The binder covered one face of the β-sheet of the bacterial CRISPR-associated endoribonuclease Cas2, together with the sheet's edge and a flanking helix. All structures and binding outcomes described here were predicted by computation, and none came from an assay.

Target sequence: MKTLVSYDIVEDKVRRKVFEACKDYGLTNVQYSLFFGDMTHNRREELFQRLRRIIGRQEGKVLICPVCDKDLRLSKAIEVSAGMPEEAAEAAVSYPGRSRKKARAG

Starting minibinder, 68 residues: MSRAEEAIRRIRNAKSFEEAKEIFSEFLGRGVDLYVYLPGISEEEAFESFKKLLIKIVKFLAELERRQ

Structure prediction before any mutation:
Amino acid sequence: MKTLVSYDIVEDKVRRKVFEACKDYGLTNVQYSLFFGDMTHNRREELFQRLRRIIGRQEGKVLICPVCDKDLRLSKAIEVSAGMPEEAAEAAVSYPGRSRKKARAG
Amino acid sequence: MSRAEEAIRRIRNAKSFEEAKEIFSEFLGRGVDLYVYLPGISEEEAFESFKKLLIKIVKFLAELERRQ
């Protein structure tokens, strides 16, 4: 089932951890602070609990919206957007923390 | 006025979490089970933030449809 994650988080370090958690769960960043992708009910619950732990009691705003078969027309439109070059769209938004993208081994 | 613009205005004017969720569900054409976590702010701020998060989704979906 498709899932949308929408968030608005003020603290930079917390916001980065939420961003990385969404990526770790296989979601695609389709717009600023908006993620989309396939996941099971159990994975969606796991992600929600992970995001709650990352945020803790700090100021944070997170919403997860499951997309079901009644949203098929809207889901189809989302899939087309998710196929766009994410790097180009994300790169157009200037954010702090523009470190090199080289992954560290281990 | 587009369907999305009307939904956004109704969500902005909603008076409760339940009303805002109902308007959003009407826009999607179905009921929805949302996962929501809004810590570290007042209840009034949490309600306004809930509406803003929903509106972000409505705007995204409307923009995708426009590109069709």

Binder Y35, Y37 and P39 formed backbone hydrogen bonds with target I64, V62 and G60, extending the sheet, while the binder's third helix laid L53, I57 and F60 across its face. Each design was made from, and compared with, the working design, the best one up to that point.

The Y37I variant was expected to bind more weakly than the starting design. Isoleucine kept the backbone pairing and added packing against target L51 and V62, but lost tyrosine's hydrogen bond to the target G56 backbone. In this setting, the extra packing apparently did not repay that loss.

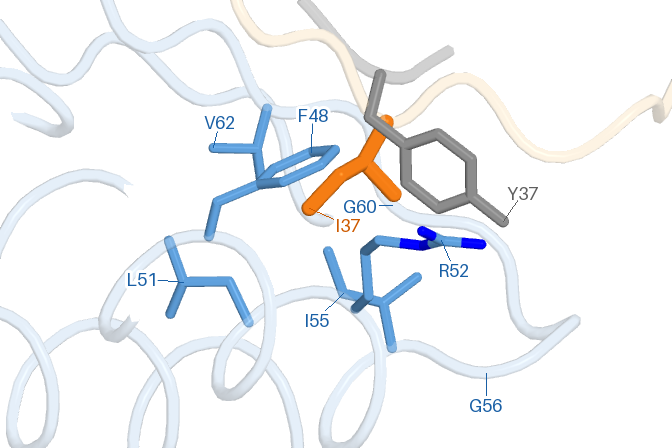
Y37I beside target F48, L51, G56 and V62, with the old side chain gray, the new one orange and target residues blue. Dashes in these pictures mark polar contacts in a single prediction; the text counts only contacts that most of the models share.

P39S, in the binder strand, was predicted to favor binding and gave the new working design. Proline had rested against target I55 and R57; serine instead hydrogen-bonded to the backbone of G56 and Q58, still pairing with G60. A small hydroxyl side chain plausibly suited this loop's exposed backbone. The binder also shifted, and its L53 gained a backbone hydrogen bond to target S6.

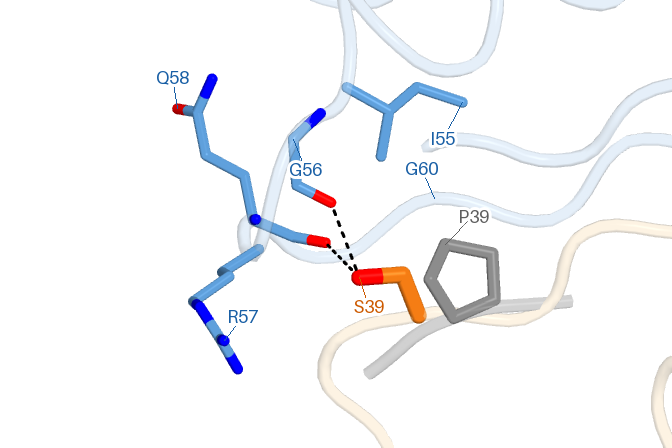
P39S beside target I55, G56, R57, Q58 and G60.

When S39N and E65R were made together, binding was likely to be poorer. Asparagine kept serine's hydrogen-bond partners, while arginine lost glutamate's contact with target L74. Either that loss or the bulkier amide could have been responsible.

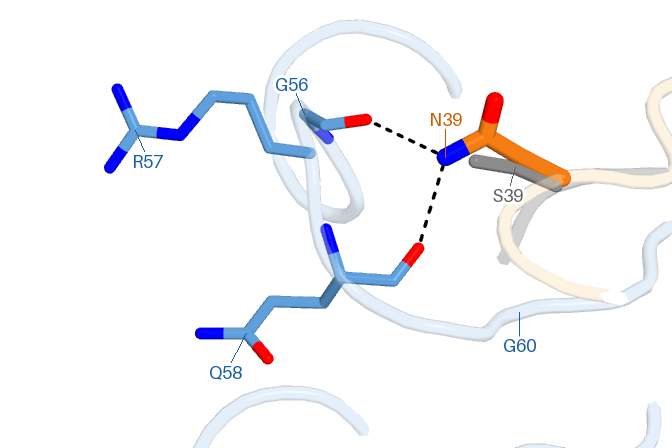
S39N beside target G56, Q58 and G60, with the old binder laid onto the new pose.

With V36E, predicted binding weakened sharply. Valine had packed against target L63, whereas glutamate only grazed F48, V62 and L63, and the bond from binder L53 to target S6 disappeared. A charge was probably costly on this hydrophobic patch.

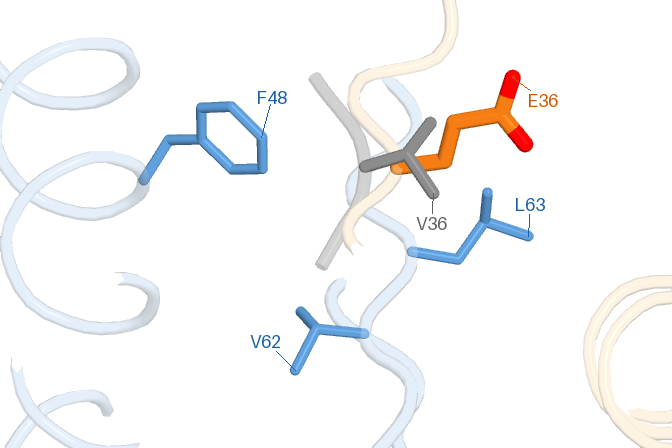
V36E beside target F48, V62 and L63.

The design carrying R3D and S39E was expected to bind far more weakly. Binder position 3 had no stable target contact in either form. Glutamate at 39 lost the hydrogen bonds to target G56, Q58 and G60, making it the likelier cause, perhaps because a carboxylate cannot donate hydrogen bonds to backbone carbonyls.

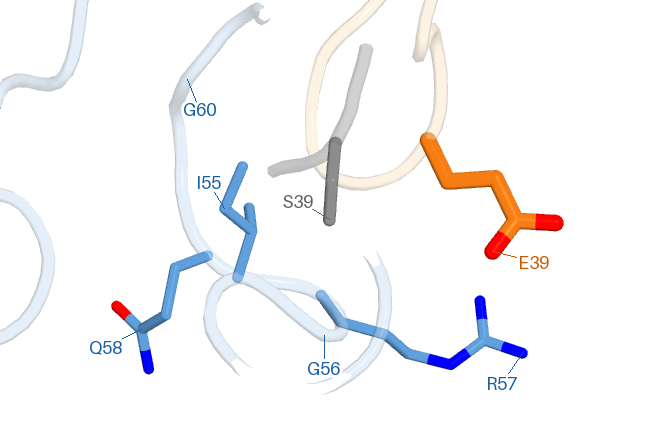
S39E beside target G56, Q58 and G60.

S39N combined with F60V was predicted to strongly disfavor binding. Asparagine again preserved the loop hydrogen bonds. Valine still touched target Q31 and L34 but no longer reached L4, V30 or F36, suggesting that this surface needed a larger side chain, although F60V was not tested alone.

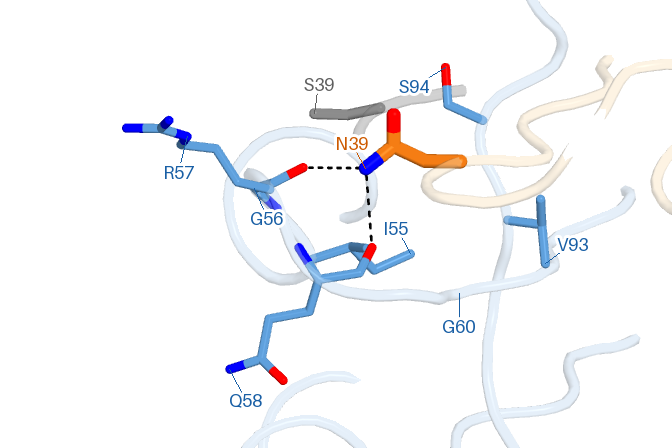
S39N beside target G56, R57, Q58 and G60.

When L28M and Y37I were introduced, binding was likely to be better, and both entered the working design. Methionine settled against target D71, which leucine had only brushed. Isoleucine again traded the bond to target G56 for packing on L51 and V62. Since Y37I had been unfavorable earlier, the difference may have come from M28, or from S39 now securing the target loop.

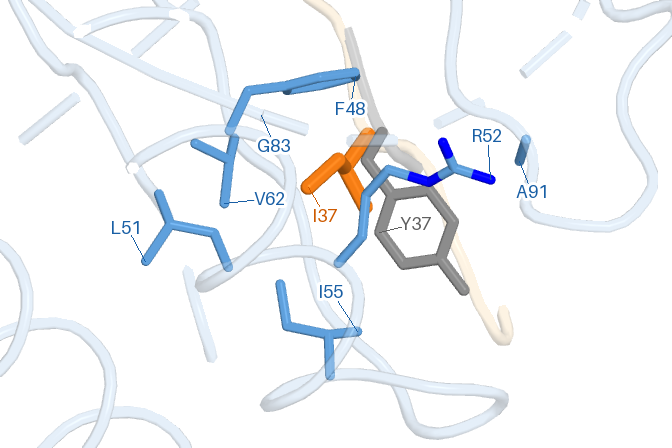
Y37I beside target F48, L51, I55 and V62, with the old binder laid onto the new pose.

With L34F and F50E, modelled binding weakened greatly. Phenylalanine at binder position 34 met target L63 and C65, as leucine had. Glutamate at 50 lost a marginal contact with L63, and binder K56 lost its bond to the target Y7 backbone. These modest changes did not readily explain so large an effect.

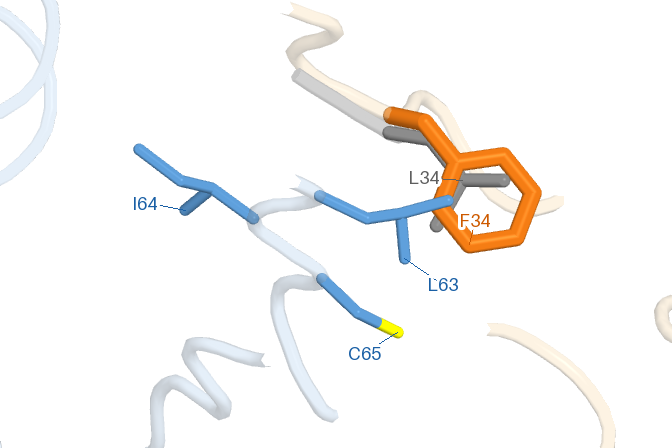
L34F beside target L63, I64 and C65, with the old binder laid onto the new pose.

The I37F and S39I variant was expected to bind much more weakly. Phenylalanine kept the partners of isoleucine at 37, whereas isoleucine at 39 replaced the hydrogen bonds to target G56 and Q58 with packing on R57. Loss of that polar anchor was the more evident explanation.

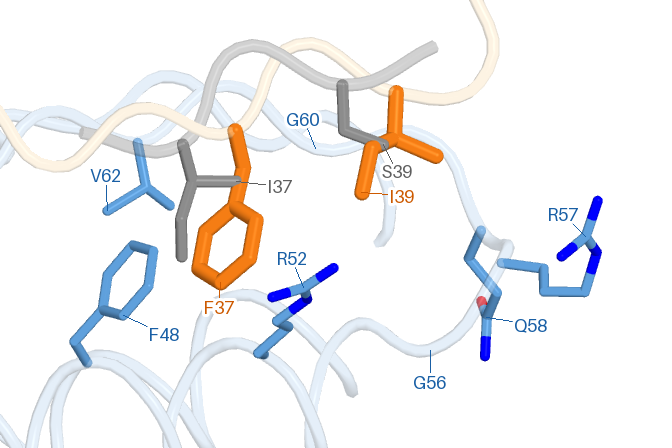
I37F and S39I beside target F48, R52, G56, R57 and Q58.

M28K together with Y35M was computed to disfavor binding. Lysine added a salt bridge to target D71 and packing on C65 and V67. Methionine retained tyrosine's packing partners but lost its hydrogen bond to target E45. Removing the ring and hydroxyl may have outweighed the new contacts.

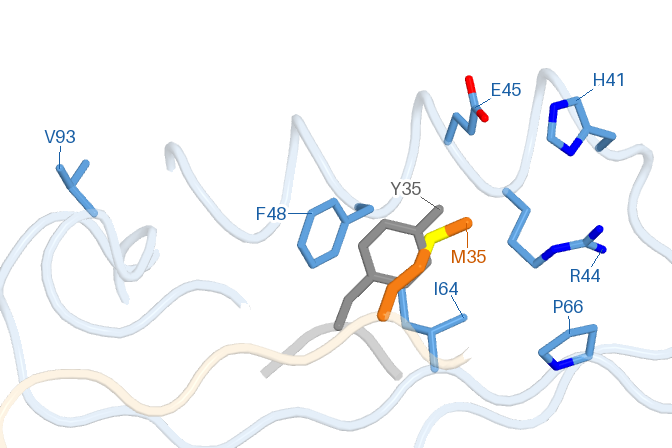
Y35M beside target R44, E45, F48 and I64.

When F17I and V32F were made, binding was likely to be poorer. Before and after, binder position 17 lacked a stable target contact and position 32 only skimmed target C65. Binder M28 lost its packing on target D71 as the pose moved, so the effect may have been indirect.

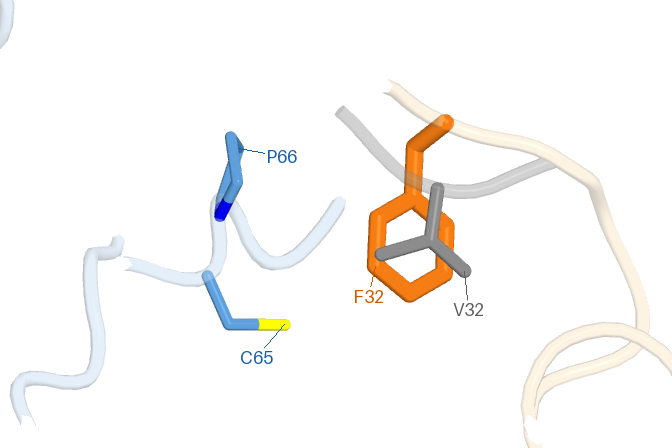
V32F beside target C65 and P66, with the old binder laid onto the new pose.

With E65R alone, predicted binding held steady, and the mutation was not kept. Glutamate had no persistent contact in this working design, and arginine only brushed target D71. This hinted that S39N had caused the earlier decline of that pair, though the background differed.

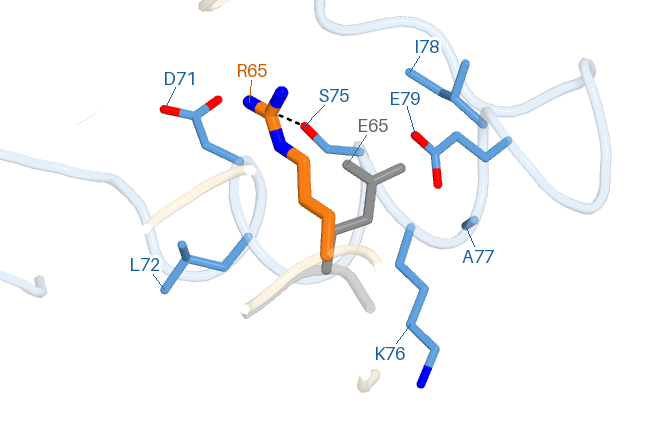
E65R near target D71, L72 and K76.

The S39T and F60Y design was expected to bind more weakly. Threonine bonded to the backbone of target Q58 and G60 but no longer G56, while tyrosine kept phenylalanine's partners. Either the altered loop bonding or a hydroxyl on a largely hydrophobic patch could have accounted for the decline.

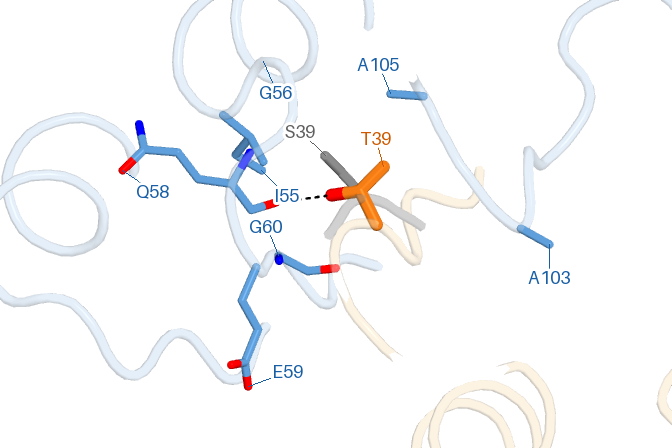
S39T beside target G56, Q58 and G60.

L38Y, in the binder strand, was predicted to disfavor binding markedly. Both side chains lay against target K61, so the contacts offered no clear explanation, although the pose shifted.

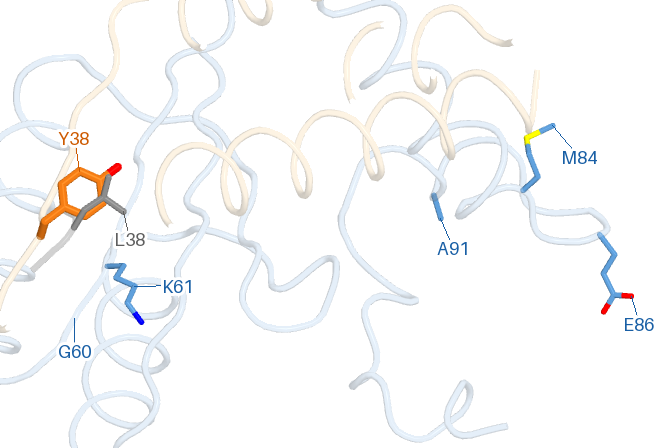
L38Y beside target G60 and K61.

When I41V and I57F were made, binding was likely to be better, and both were carried forward. Valine kept the contact with target K61. At 57, phenylalanine retained isoleucine's packing on target L4, S6 and L63 and also reached V5, L34 and C65. Fuller coverage of the sheet probably outweighed losses elsewhere, including the bond from binder K56 to target Y7, but neither mutation was isolated.

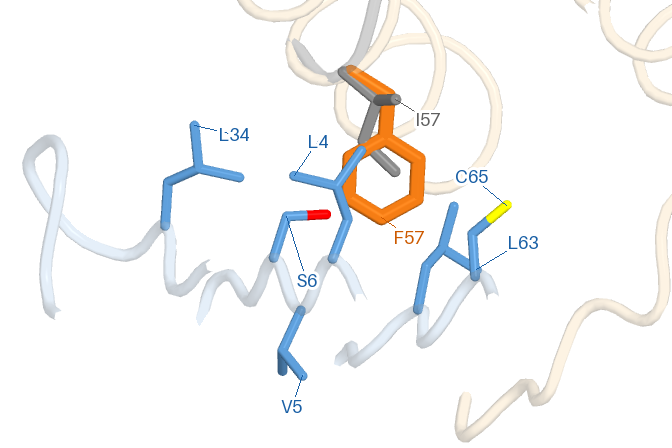
I57F beside target L4, V5, S6, L34, L63 and C65, with the old binder laid onto the new pose.

With R66A and R67Q, computed binding was about unchanged, and the working design stood. Binder R66 had no lasting target contact, and R67 gave up only glancing contacts with target A89, A92 and S94, consistent with a peripheral role.

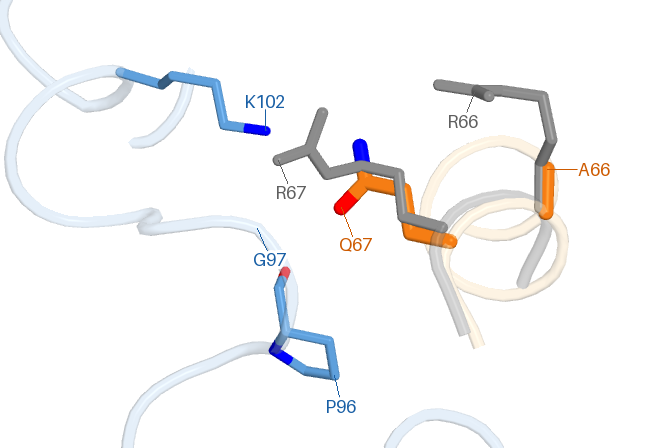
R66A and R67Q with target P96, G97 and K102, the old binder laid onto the new pose.

The L53Q and R66A variant was expected to bind about as tightly as the working design and was not adopted. Glutamine lost leucine's packing on target K61 and V62 but hydrogen-bonded to S6 and the L63 backbone, while position 66 remained uninvolved. Binder S49 and K56 also gained bonds to target D8 and S6, respectively, so polar gains may have balanced the lost packing.

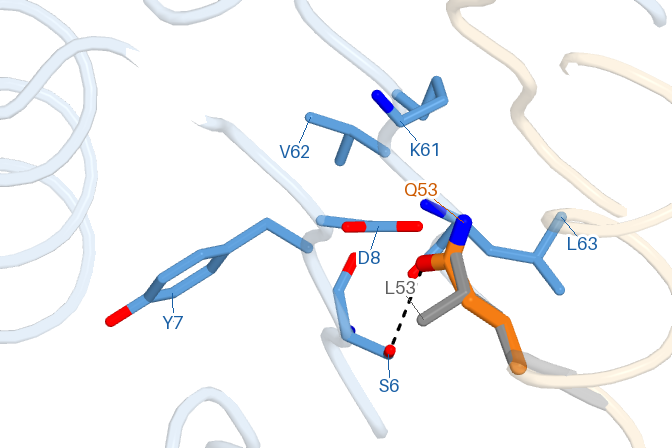
L53Q beside target S6, Y7, K61, V62 and L63, with the old binder laid onto the new pose.

The best design overall carried L28M, Y37I, P39S, I41V and I57F. It was predicted to bind far better than the starting design, with a confidently modelled interface.

Final sequence: MSRAEEAIRRIRNAKSFEEAKEIFSEFMGRGVDLYVILSGVSEEEAFESFKKLLIKFVKFLAELERRQ

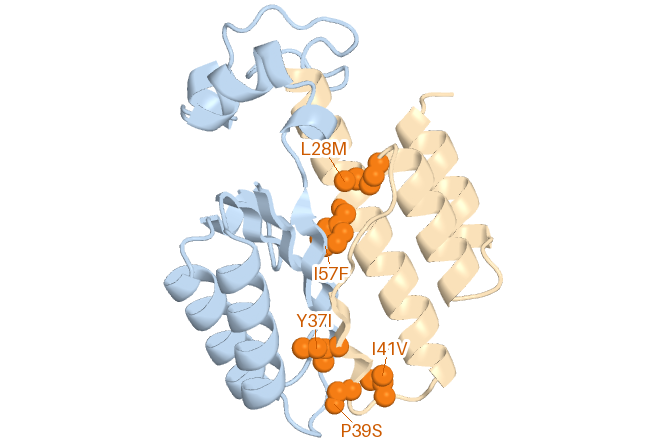
The final complex, with the target pale blue, the binder pale orange and side chains that differ from the start as orange spheres.

Overall, the predictions favored a binder strand paired with target G60, V62 and I64. Along it they favored tyrosine at 35 to reach target E45, valine at 36 against L63, leucine at 38 against K61, and serine at 39 to bond with the G56 and Q58 backbone. Binder position 37 suited a hydrophobic side chain facing target F48 and I55, with isoleucine preferred only alongside M28 and S39. Across the sheet face, the favored design placed phenylalanines at 57 and 60 over target L4 and L34, with salt bridges at the rim from binder R30, E45 and K52 to target D71, K61 and D8. Binder position 53 accepted leucine or glutamine, and 65 to 67 tolerated change. The predictions argued against glutamate at 36 and tyrosine at 38 and, less directly because the mutations came in pairs, against anything larger than serine at 39, a small residue at 60, or phenylalanine at 34 combined with glutamate at 50.